Target, the CBM2 domain of endoglucanase A from Thermobispora bispora: QPPAGRACEATYALVNQWPGGFQAEVTVKNTGSSPINGWTVQWTLPSGQSITQLWNGDLSTSGSNVTVRNVSWNGNVPAGGSTSFGFLGSGTGQLSSSITCSAS

Starting design, a 90-residue minibinder: QETFQFYSEEDALDLMKYQQAFIELAQEPGLSKKEIFRRVVRKVRKEGKKSYEFFKRLMLGSSSFIRSVSQVLGITEEEYRKLAKEVLNQ

The two are predicted to dock like this:
């Protein structure tokens, strides 16, 4: 089955960790066959975790629900290409079981 | 998976500060990419030798830092590395 025209996948990586905090990077890959012109990444924070700083993304939260949208310089991703955002958090750096990506 | 505990919480906060400096300067009209690098380097040198040595380690050796700054400036990682080496050798 051919890939969807616009599609993305988000991949979480733990970059650094220290007592009570961590640094993470999320890679957004265009898995579709067309350029995307915007992306939204969503996940649910594990209990005891919070995001303290985030860059290269536009963060909003509702309770434990996290939404990160692209910023002006990283929303246009060619097919097969990637971009990323990063953040610092408090708590352990473990991710809940799912992280989703929606392409526009 | 990446190796953990490269640096302390204080160093991680400094990393964020350095990335923010690139973001802010990238939004100013009329600055060349080389001038943006020079201004961030100058700012960090004023903070002291320990800060400057950590910053150099990030600029030359941290893949996540390199990716972040390259996208902010709209340059390739190859062009990033050329500019970083030019500015750090001055």
């Amino acid at each position: 089955q051919p890939p969807a025209g616009r599609a993305c996948e988000a991949t979480y990586a733990l970059v650094n960790q220290w007592p009570g905090g961590f640094q993470a990077e999320v890679t957004v890959k265009n898995t579709g066959s067309s350029p995307i012109n915007g992306w939204t990444v969503q996940w649910t924070l594990p209990s005891g975790q919070s995001i303290t700083q985030l860059w290269n993304g536009d963060l909003s939260t509702s309770g434990s629900n996290v939404t990160v949208r692209n910023v002006s310089w990283n929303g246009n991703v060619p097919a097969g290409g990637s971009t990323s955002f990063g953040f610092l958090g408090s708590g352990t750096g473990q991710l809940s079981s799912s992280i989703t990506c929606s392409a526009s | 998976q990446e190796t953990f505990q490269f640096y302390s919480e204080e160093d991680a906060l400094d990393l964020m500060k350095y990335q923010q400096a690139f973001i802010e300067l990238a939004q100013e009209p009329g600055l060349s990419k080389k001038e943006i690098f020079r201004r961030v380097v100058r700012k960090v040198r004023k903070e002291g030798k320990k800060s400057y040595e950590f910053f150099k380690r990030l600029m030359l050796g941290s893949s996540s830092f390199i990716r972040s700054v390259s996208q902010v400036l709209g340059i390739t990682e190859e062009e990033y590395r050329k500019l970083a080496k030019e500015v750090l050798n001055q």

The site lies mostly on the target's strands, which present Trp18, Trp55, Val15 and Leu88 alongside the polar Asn16, Gln23, Glu25, Gln53 and Ser84, while loops add Asn56 and Trp73. The binder's N-terminal loop runs past target Asn16, its helix 1 crosses the three tryptophans, and its helix 4 faces target Glu25, Asn56, Trp73 and Ser84. All structures and outcomes here are predictions, with no measured affinities to back them. Each round starts from the best design so far, called the parent sequence.

Round 1 makes the substitution R67H in helix 4, and the modelled interface deteriorates sharply. Binder Arg67 forms a salt bridge with target Glu25, whereas histidine rests against target Ser84 and hydrogen-bonds to it. Histidine is shorter and usually uncharged, so the likely cost is the lost link to the carboxylate, which the new bond does not appear to repay.

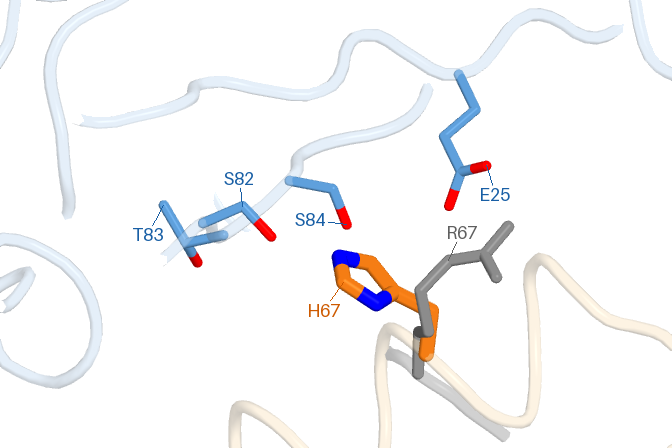
R67H, with the old side chain in gray, the new one in orange, and target Glu25, Ser82, Thr83 and Ser84 in blue. The close-ups each come from a single predicted structure, whose polar contacts are dashed; some don't hold up in repeat predictions, and the text doesn't count them.

Round 2 tries Q71W, also in helix 4, and brings a large deterioration. Binder Gln71 lies against target Asn56 and Trp73 and hydrogen-bonds to Asn74 and to both the side chain and backbone of Ser84. With tryptophan, the binder cannot be placed reliably. The indole may be too bulky for this spot, though there is no dependable structure to confirm that.

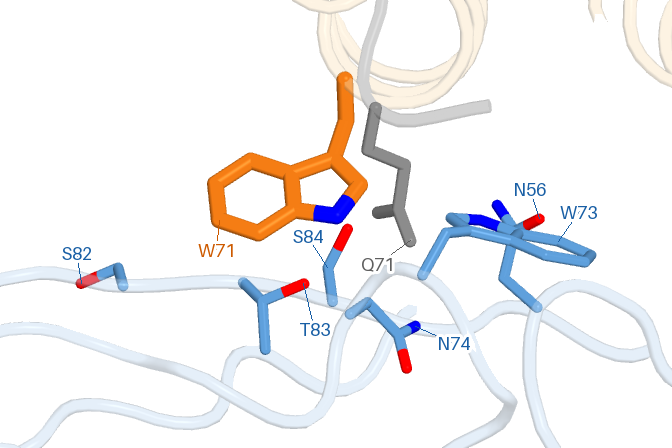
Q71W beside target Asn56, Trp73, Asn74, Ser82, Thr83 and Ser84.

In round 3, E9Q and Q27W go into helix 1 together, and the modelled interface deteriorates severely. In the parent sequence, binder Glu9 leans on target Trp18, and binder Gln27 only grazes target Trp73. The variant has no trustworthy predicted arrangement, so the contacts cannot say which substitution does the damage.

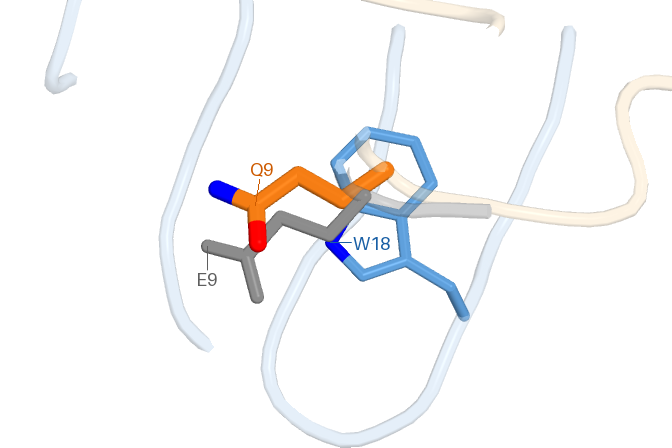
E9Q next to target Trp18.

Round 4 pairs F4D with Q71N, and the deterioration is again large. In the binder's loop, Phe4 covers target Leu14, Val15 and Asn16, while aspartate merely brushes Val15. Binder Asn71, one methylene shorter than glutamine, retains only a hydrogen bond to target Ser84. Target Trp55 also loses its contact with binder Leu15 and its bond to binder Gln19. Lost nonpolar cover and shorter reach are both plausible causes, and this round does not separate them.

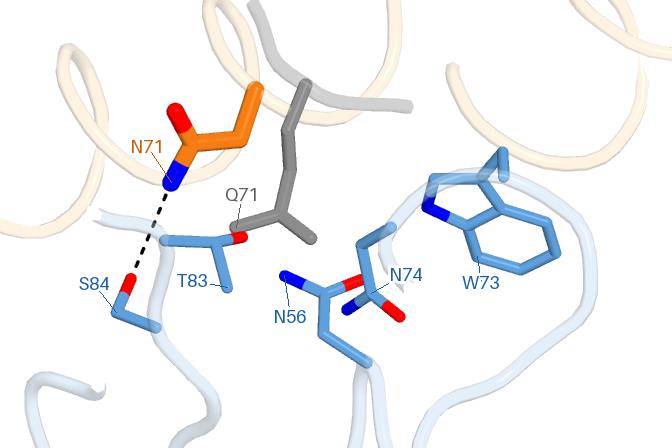
Q71N with target Asn56, Trp73, Asn74, Thr83 and Ser84.

With F4Q and Y7T in round 5, the modelled interface deteriorates. Binder Tyr7 lies along target Asn16, bonds to it through the main chain, and hydrogen-bonds to target Gln23. The much smaller threonine only skims target Trp18 and Pro19. Binder Gln4 gives up the phenylalanine's packing and gains a backbone bond to target Asn16, while binder Gln5 and Phe6 lose theirs. The loop seems to settle less favorably, through either substitution or both.

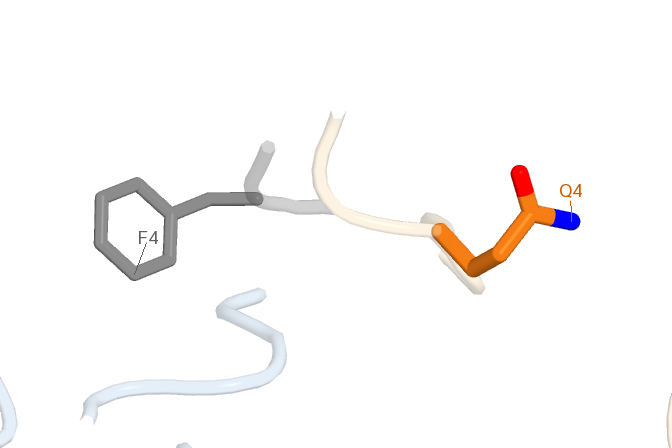
F4Q, with the old binder laid onto the new pose and no target residue near enough to draw.

Round 6 introduces S68N in helix 4, and the modelled interface deteriorates. Binder Ser68 hydrogen-bonds to target Asn56, but asparagine bonds to target Ser84 instead. The whole binder shifts, and its Gln5 and Phe6 lose their backbone bonds to target Asn16. A small hydroxyl may fit here in a way that the longer amide cannot.

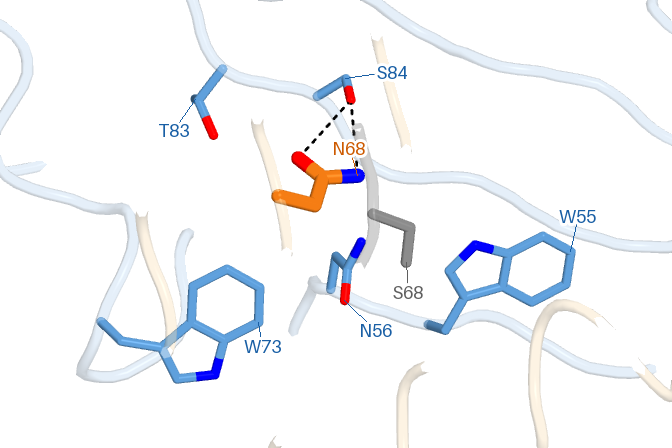
S68N among target Trp55, Asn56, Trp73, Thr83 and Ser84.

Round 7 tests Y7N alone, with a steep deterioration as the result. Asparagine makes only glancing contact with target Asn16 through Pro19, keeping neither the tyrosine's hold on Asn16 nor its bond to Gln23. Binder Leu15 also leaves target Trp55. In this parent sequence, a short amide apparently cannot stand in for the ring's surface and reach.

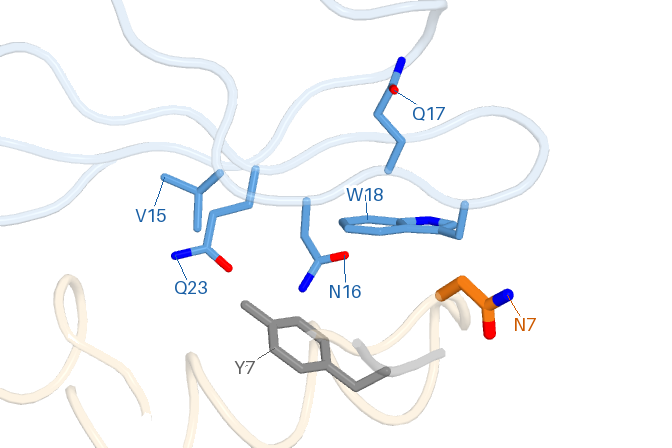
Y7N with target Val15, Asn16, Gln17, Trp18 and Gln23.

Y7H follows in round 8, and the modelled interface deteriorates greatly. Histidine finds no lasting partner on the target, the binder moves, and its Ala12 comes away from target Trp18. New loop contacts with target Val15 and Gln23 do not make up the difference, which suggests that an aromatic ring alone is not enough to replace tyrosine.

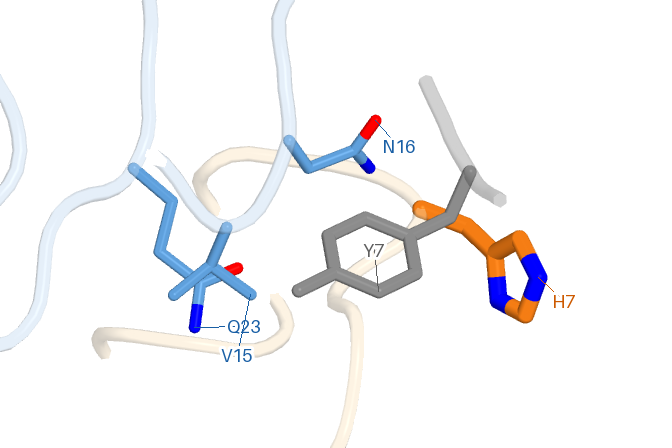
Y7H near target Val15, Asn16 and Gln23.

Round 9 combines E9R and R67Y, and the modelled interface deteriorates heavily. The substitutions reverse the charge beside target Trp18 and remove the arginine that pairs with target Glu25. No reliable placement emerges. Losing the Glu25 link would agree with round 1, but E9R may contribute as well.

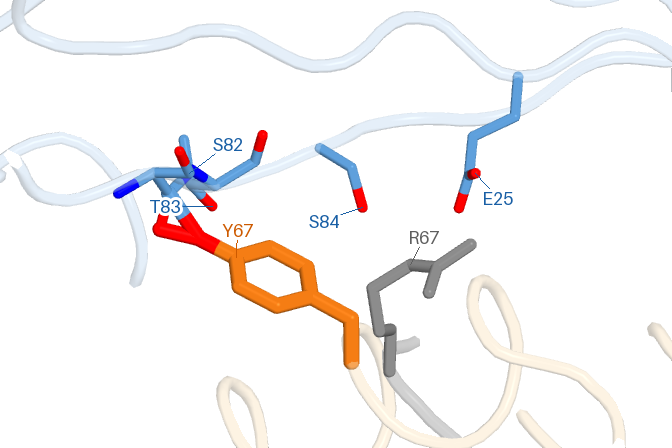
R67Y with target Glu25, Ser82, Thr83 and Ser84.

In round 10, F6M and E9L leave the modelled interface about level. Binder Phe6 offers a backbone bond to target Asn16, whereas the flexible methionine nestles against target Asn16, Trp18 and Gln23. Binder Leu9 makes less contact with target Trp18 than glutamate does. Gains and losses may cancel, and the parent sequence stays.

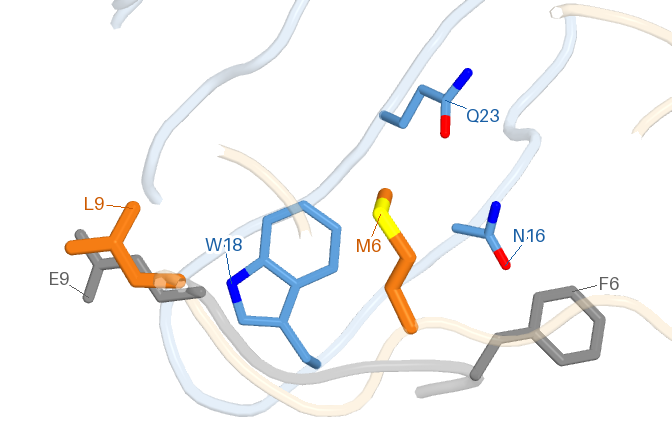
F6M and E9L with target Asn16, Trp18 and Gln23, the old binder laid onto the new pose.

Round 11 brings Y7L and S64K, and the modelled interface deteriorates. Binder Leu7 contacts target Asn16 and Trp18 and pairs backbone to backbone with Gln17. In helix 4, binder Ser64 has only faint contact with target Val15, Gln23 and Glu25, while the new lysine bonds through its backbone to target Asn16. The binder is repositioned, losing the backbone bonds from its Gln5 and Phe6 to target Asn16 and the contact of its Leu15 with target Trp55. That move may be the cost, but it cannot be assigned to one substitution.

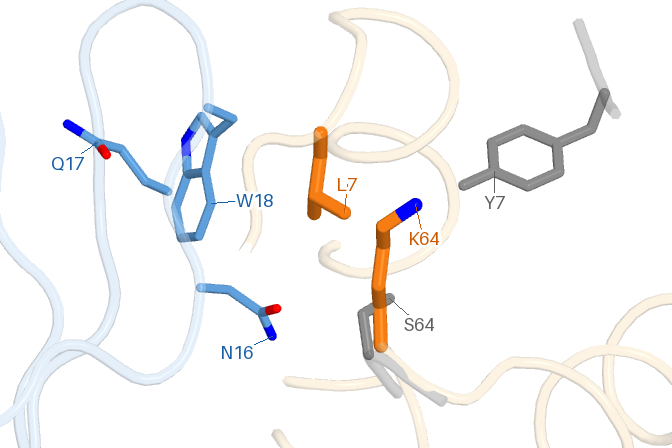
Y7L and S64K with target Asn16, Gln17 and Trp18, the old binder laid onto the new pose.

E2P, in round 12, makes little difference to the modelled interface. Binder Glu2 hardly reaches target Val15, and proline settles against target Ala13, while binder Met16 loses touch with target Gln53. This end of the loop appears peripheral, and the substitution is not kept.

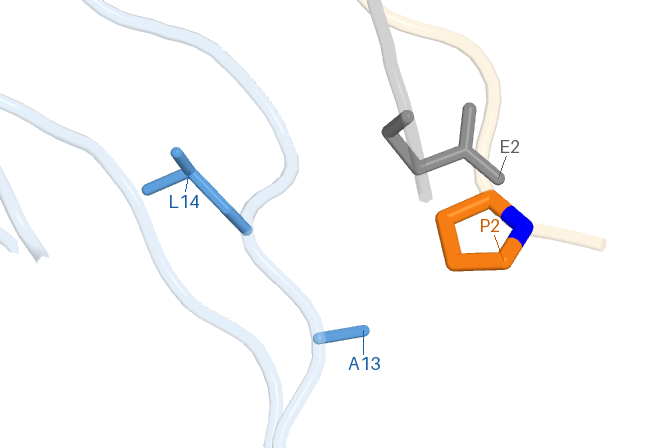
E2P with target Ala13 and Leu14, the old binder laid onto the new pose.

Round 13 places L15F and Q19I in helix 1, and the modelled interface improves. Both positions contact target Trp55 before and after, although isoleucine cannot keep the glutamine's hydrogen bond to it. Binder Ser68 now bonds to that tryptophan and holds target Asn56 through its backbone instead. An aromatic ring and a branched hydrocarbon plausibly suit the broad indole better, though neither is tested alone. Both enter the parent sequence.

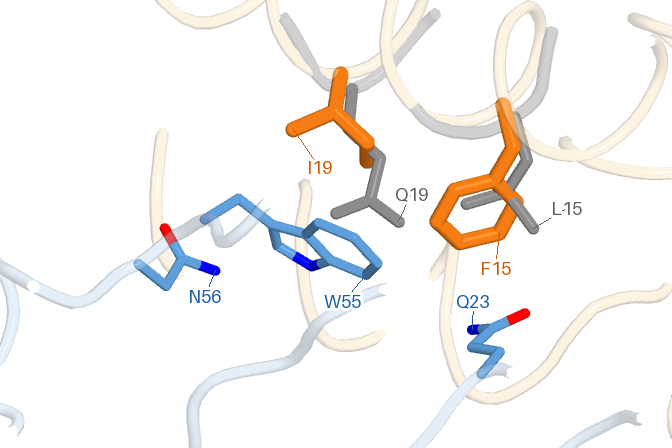
L15F and Q19I with target Gln23, Trp55 and Asn56.

Round 14 makes M16A, and the modelled interface improves. Binder Met16 touches target Gln53 and Trp55. Alanine keeps only the Trp55 contact, and the neighboring binder Phe15 gains one with target Gln23. Trimming a long side chain to a methyl group may let helix 1 seat more comfortably. Ala16 is carried forward.

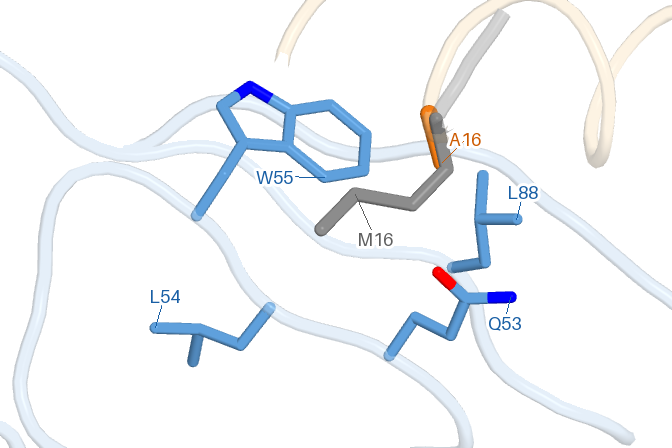
M16A with target Gln53, Leu54, Trp55 and Leu88.

With F4V in round 15, the modelled interface holds roughly steady. Binder Phe4 by now rests on target Gln17, and valine makes only slight contact with target Val15 and Asn16. Small gains elsewhere, including a bond from binder Gln5 to the backbone of target Gln17, may offset the missing ring. The parent sequence keeps Phe4.

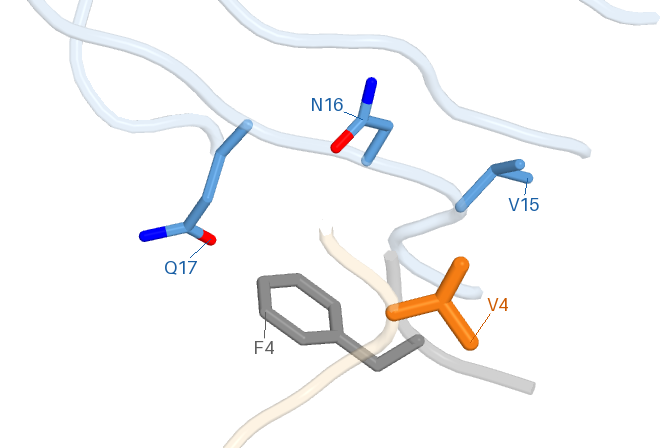
F4V beside target Val15, Asn16 and Gln17.

Round 16 joins Y7Q with Q71L, and the modelled interface improves slightly. Binder Gln7 gives up the tyrosine's contacts with target Asn16 and just brushes Trp18 and Pro19, while binder Gln5 takes up contact with target Asn16 and bonds to the backbone of Val15. Binder Leu71 trades contact with target Asn56 and hydrogen bonds to Asn74, Thr83 and Ser84 for simple packing against Ser84. The contacts do not readily explain a gain. Binder Tyr7 no longer bonds to target Gln23 in this parent sequence, which may make it easier to replace than before. Both substitutions are kept, with their separate effects unknown.

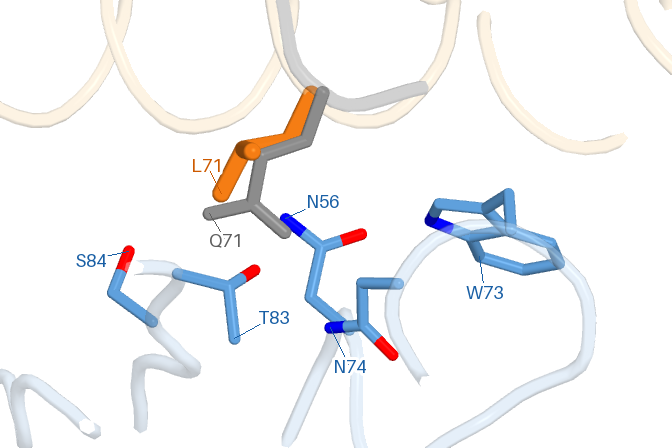
Q71L with target Asn56, Trp73, Asn74, Thr83 and Ser84.

In round 17, F6M and R67N leave the modelled interface essentially unchanged. Binder Met6 preserves the backbone bond to target Asn16 and the contact with Trp18. Binder Asn67 loses the salt bridge but hydrogen-bonds to target Glu25 and Ser84. Unlike the histidine of round 1, it stays linked to the carboxylate, which may be why it is tolerated, although the surrounding sequence also differs. Neither substitution is adopted.

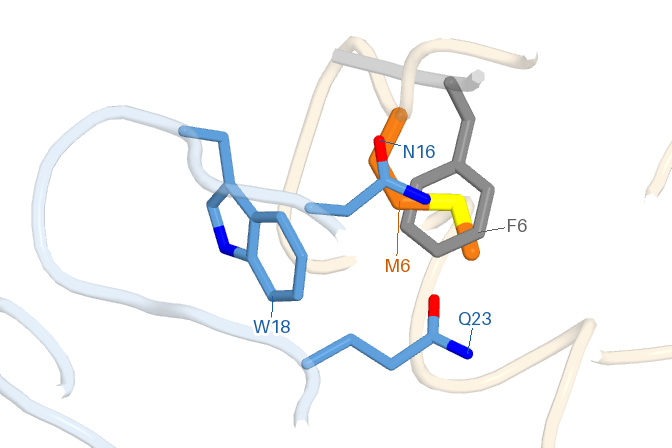
F6M with target Asn16, Trp18 and Gln23.

Round 18 tries Q7K and E78S, with no appreciable change in the modelled interface. Lysine replaces the glutamine's faint contacts with a hydrogen bond to target Asn16, and binder Val72 regains a contact with target Trp73 that was lost in round 16. Binder position 78, in helix 5, has no persistent target contact with either side chain. The added contacts bring no evident benefit, and the parent sequence stands.

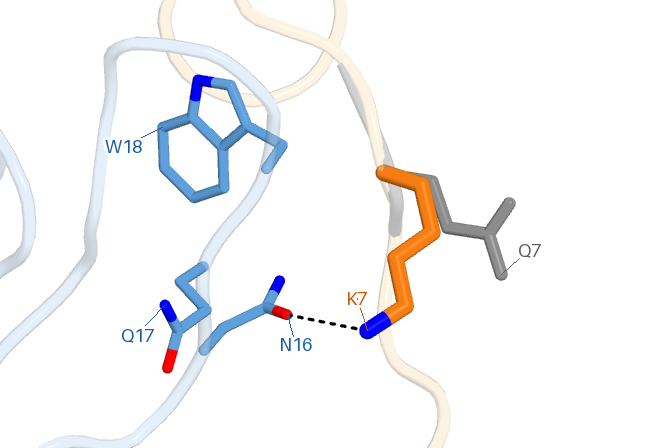
Q7K with target Asn16, Gln17 and Trp18.

The best design is that of round 16, carrying Y7Q, L15F, M16A, Q19I and Q71L. Its interface is predicted with confidence and is greatly improved over the start.

Final sequence: QETFQFQSEEDALDFAKYIQAFIELAQEPGLSKKEIFRRVVRKVRKEGKKSYEFFKRLMLGSSSFIRSVSLVLGITEEEYRKLAKEVLNQ

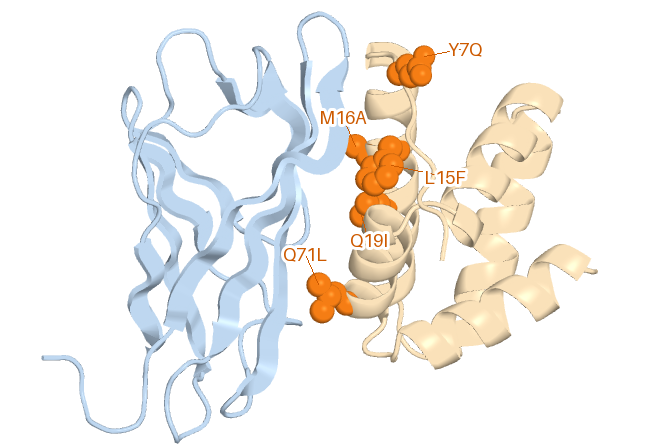
The whole final complex, with the target in pale blue, the binder in pale orange, and side chains that differ from the start as orange spheres.

Against this target, the predictions favor a largely nonpolar helix 1 face laid across the tryptophans. Binder Phe15 and Ile19, favored as a pair, cover target Trp55, with a small residue at position 16 beside them. Binder Ala12 sits against target Trp18 and Leu88, binder Ile23 meets target Trp73, and binder Glu9 hydrogen-bonds to target Trp18.

On helix 4, they favor a side chain at 67 that can bond to target Glu25, such as arginine or possibly asparagine, and a small hydroxyl at 68 beside target Trp55 and Asn56. Binder Ser64 adds a bond to target Gln23. Position 71 accepts a medium-sized residue against target Ser84, either glutamine or, together with Y7Q, leucine. The N-terminal loop holds target Val15, Asn16 and Trp18 through binder Gln5 and Phe6.

The predictions argue against histidine at binder position 67, asparagine at 68 and tryptophan at 71. They also disfavor asparagine or histidine at 7 while the tyrosine there bridges target Asn16 and Gln23. That position accepts glutamine or lysine in a later setting, so a residue that looks indispensable in one parent sequence is worth testing again in another.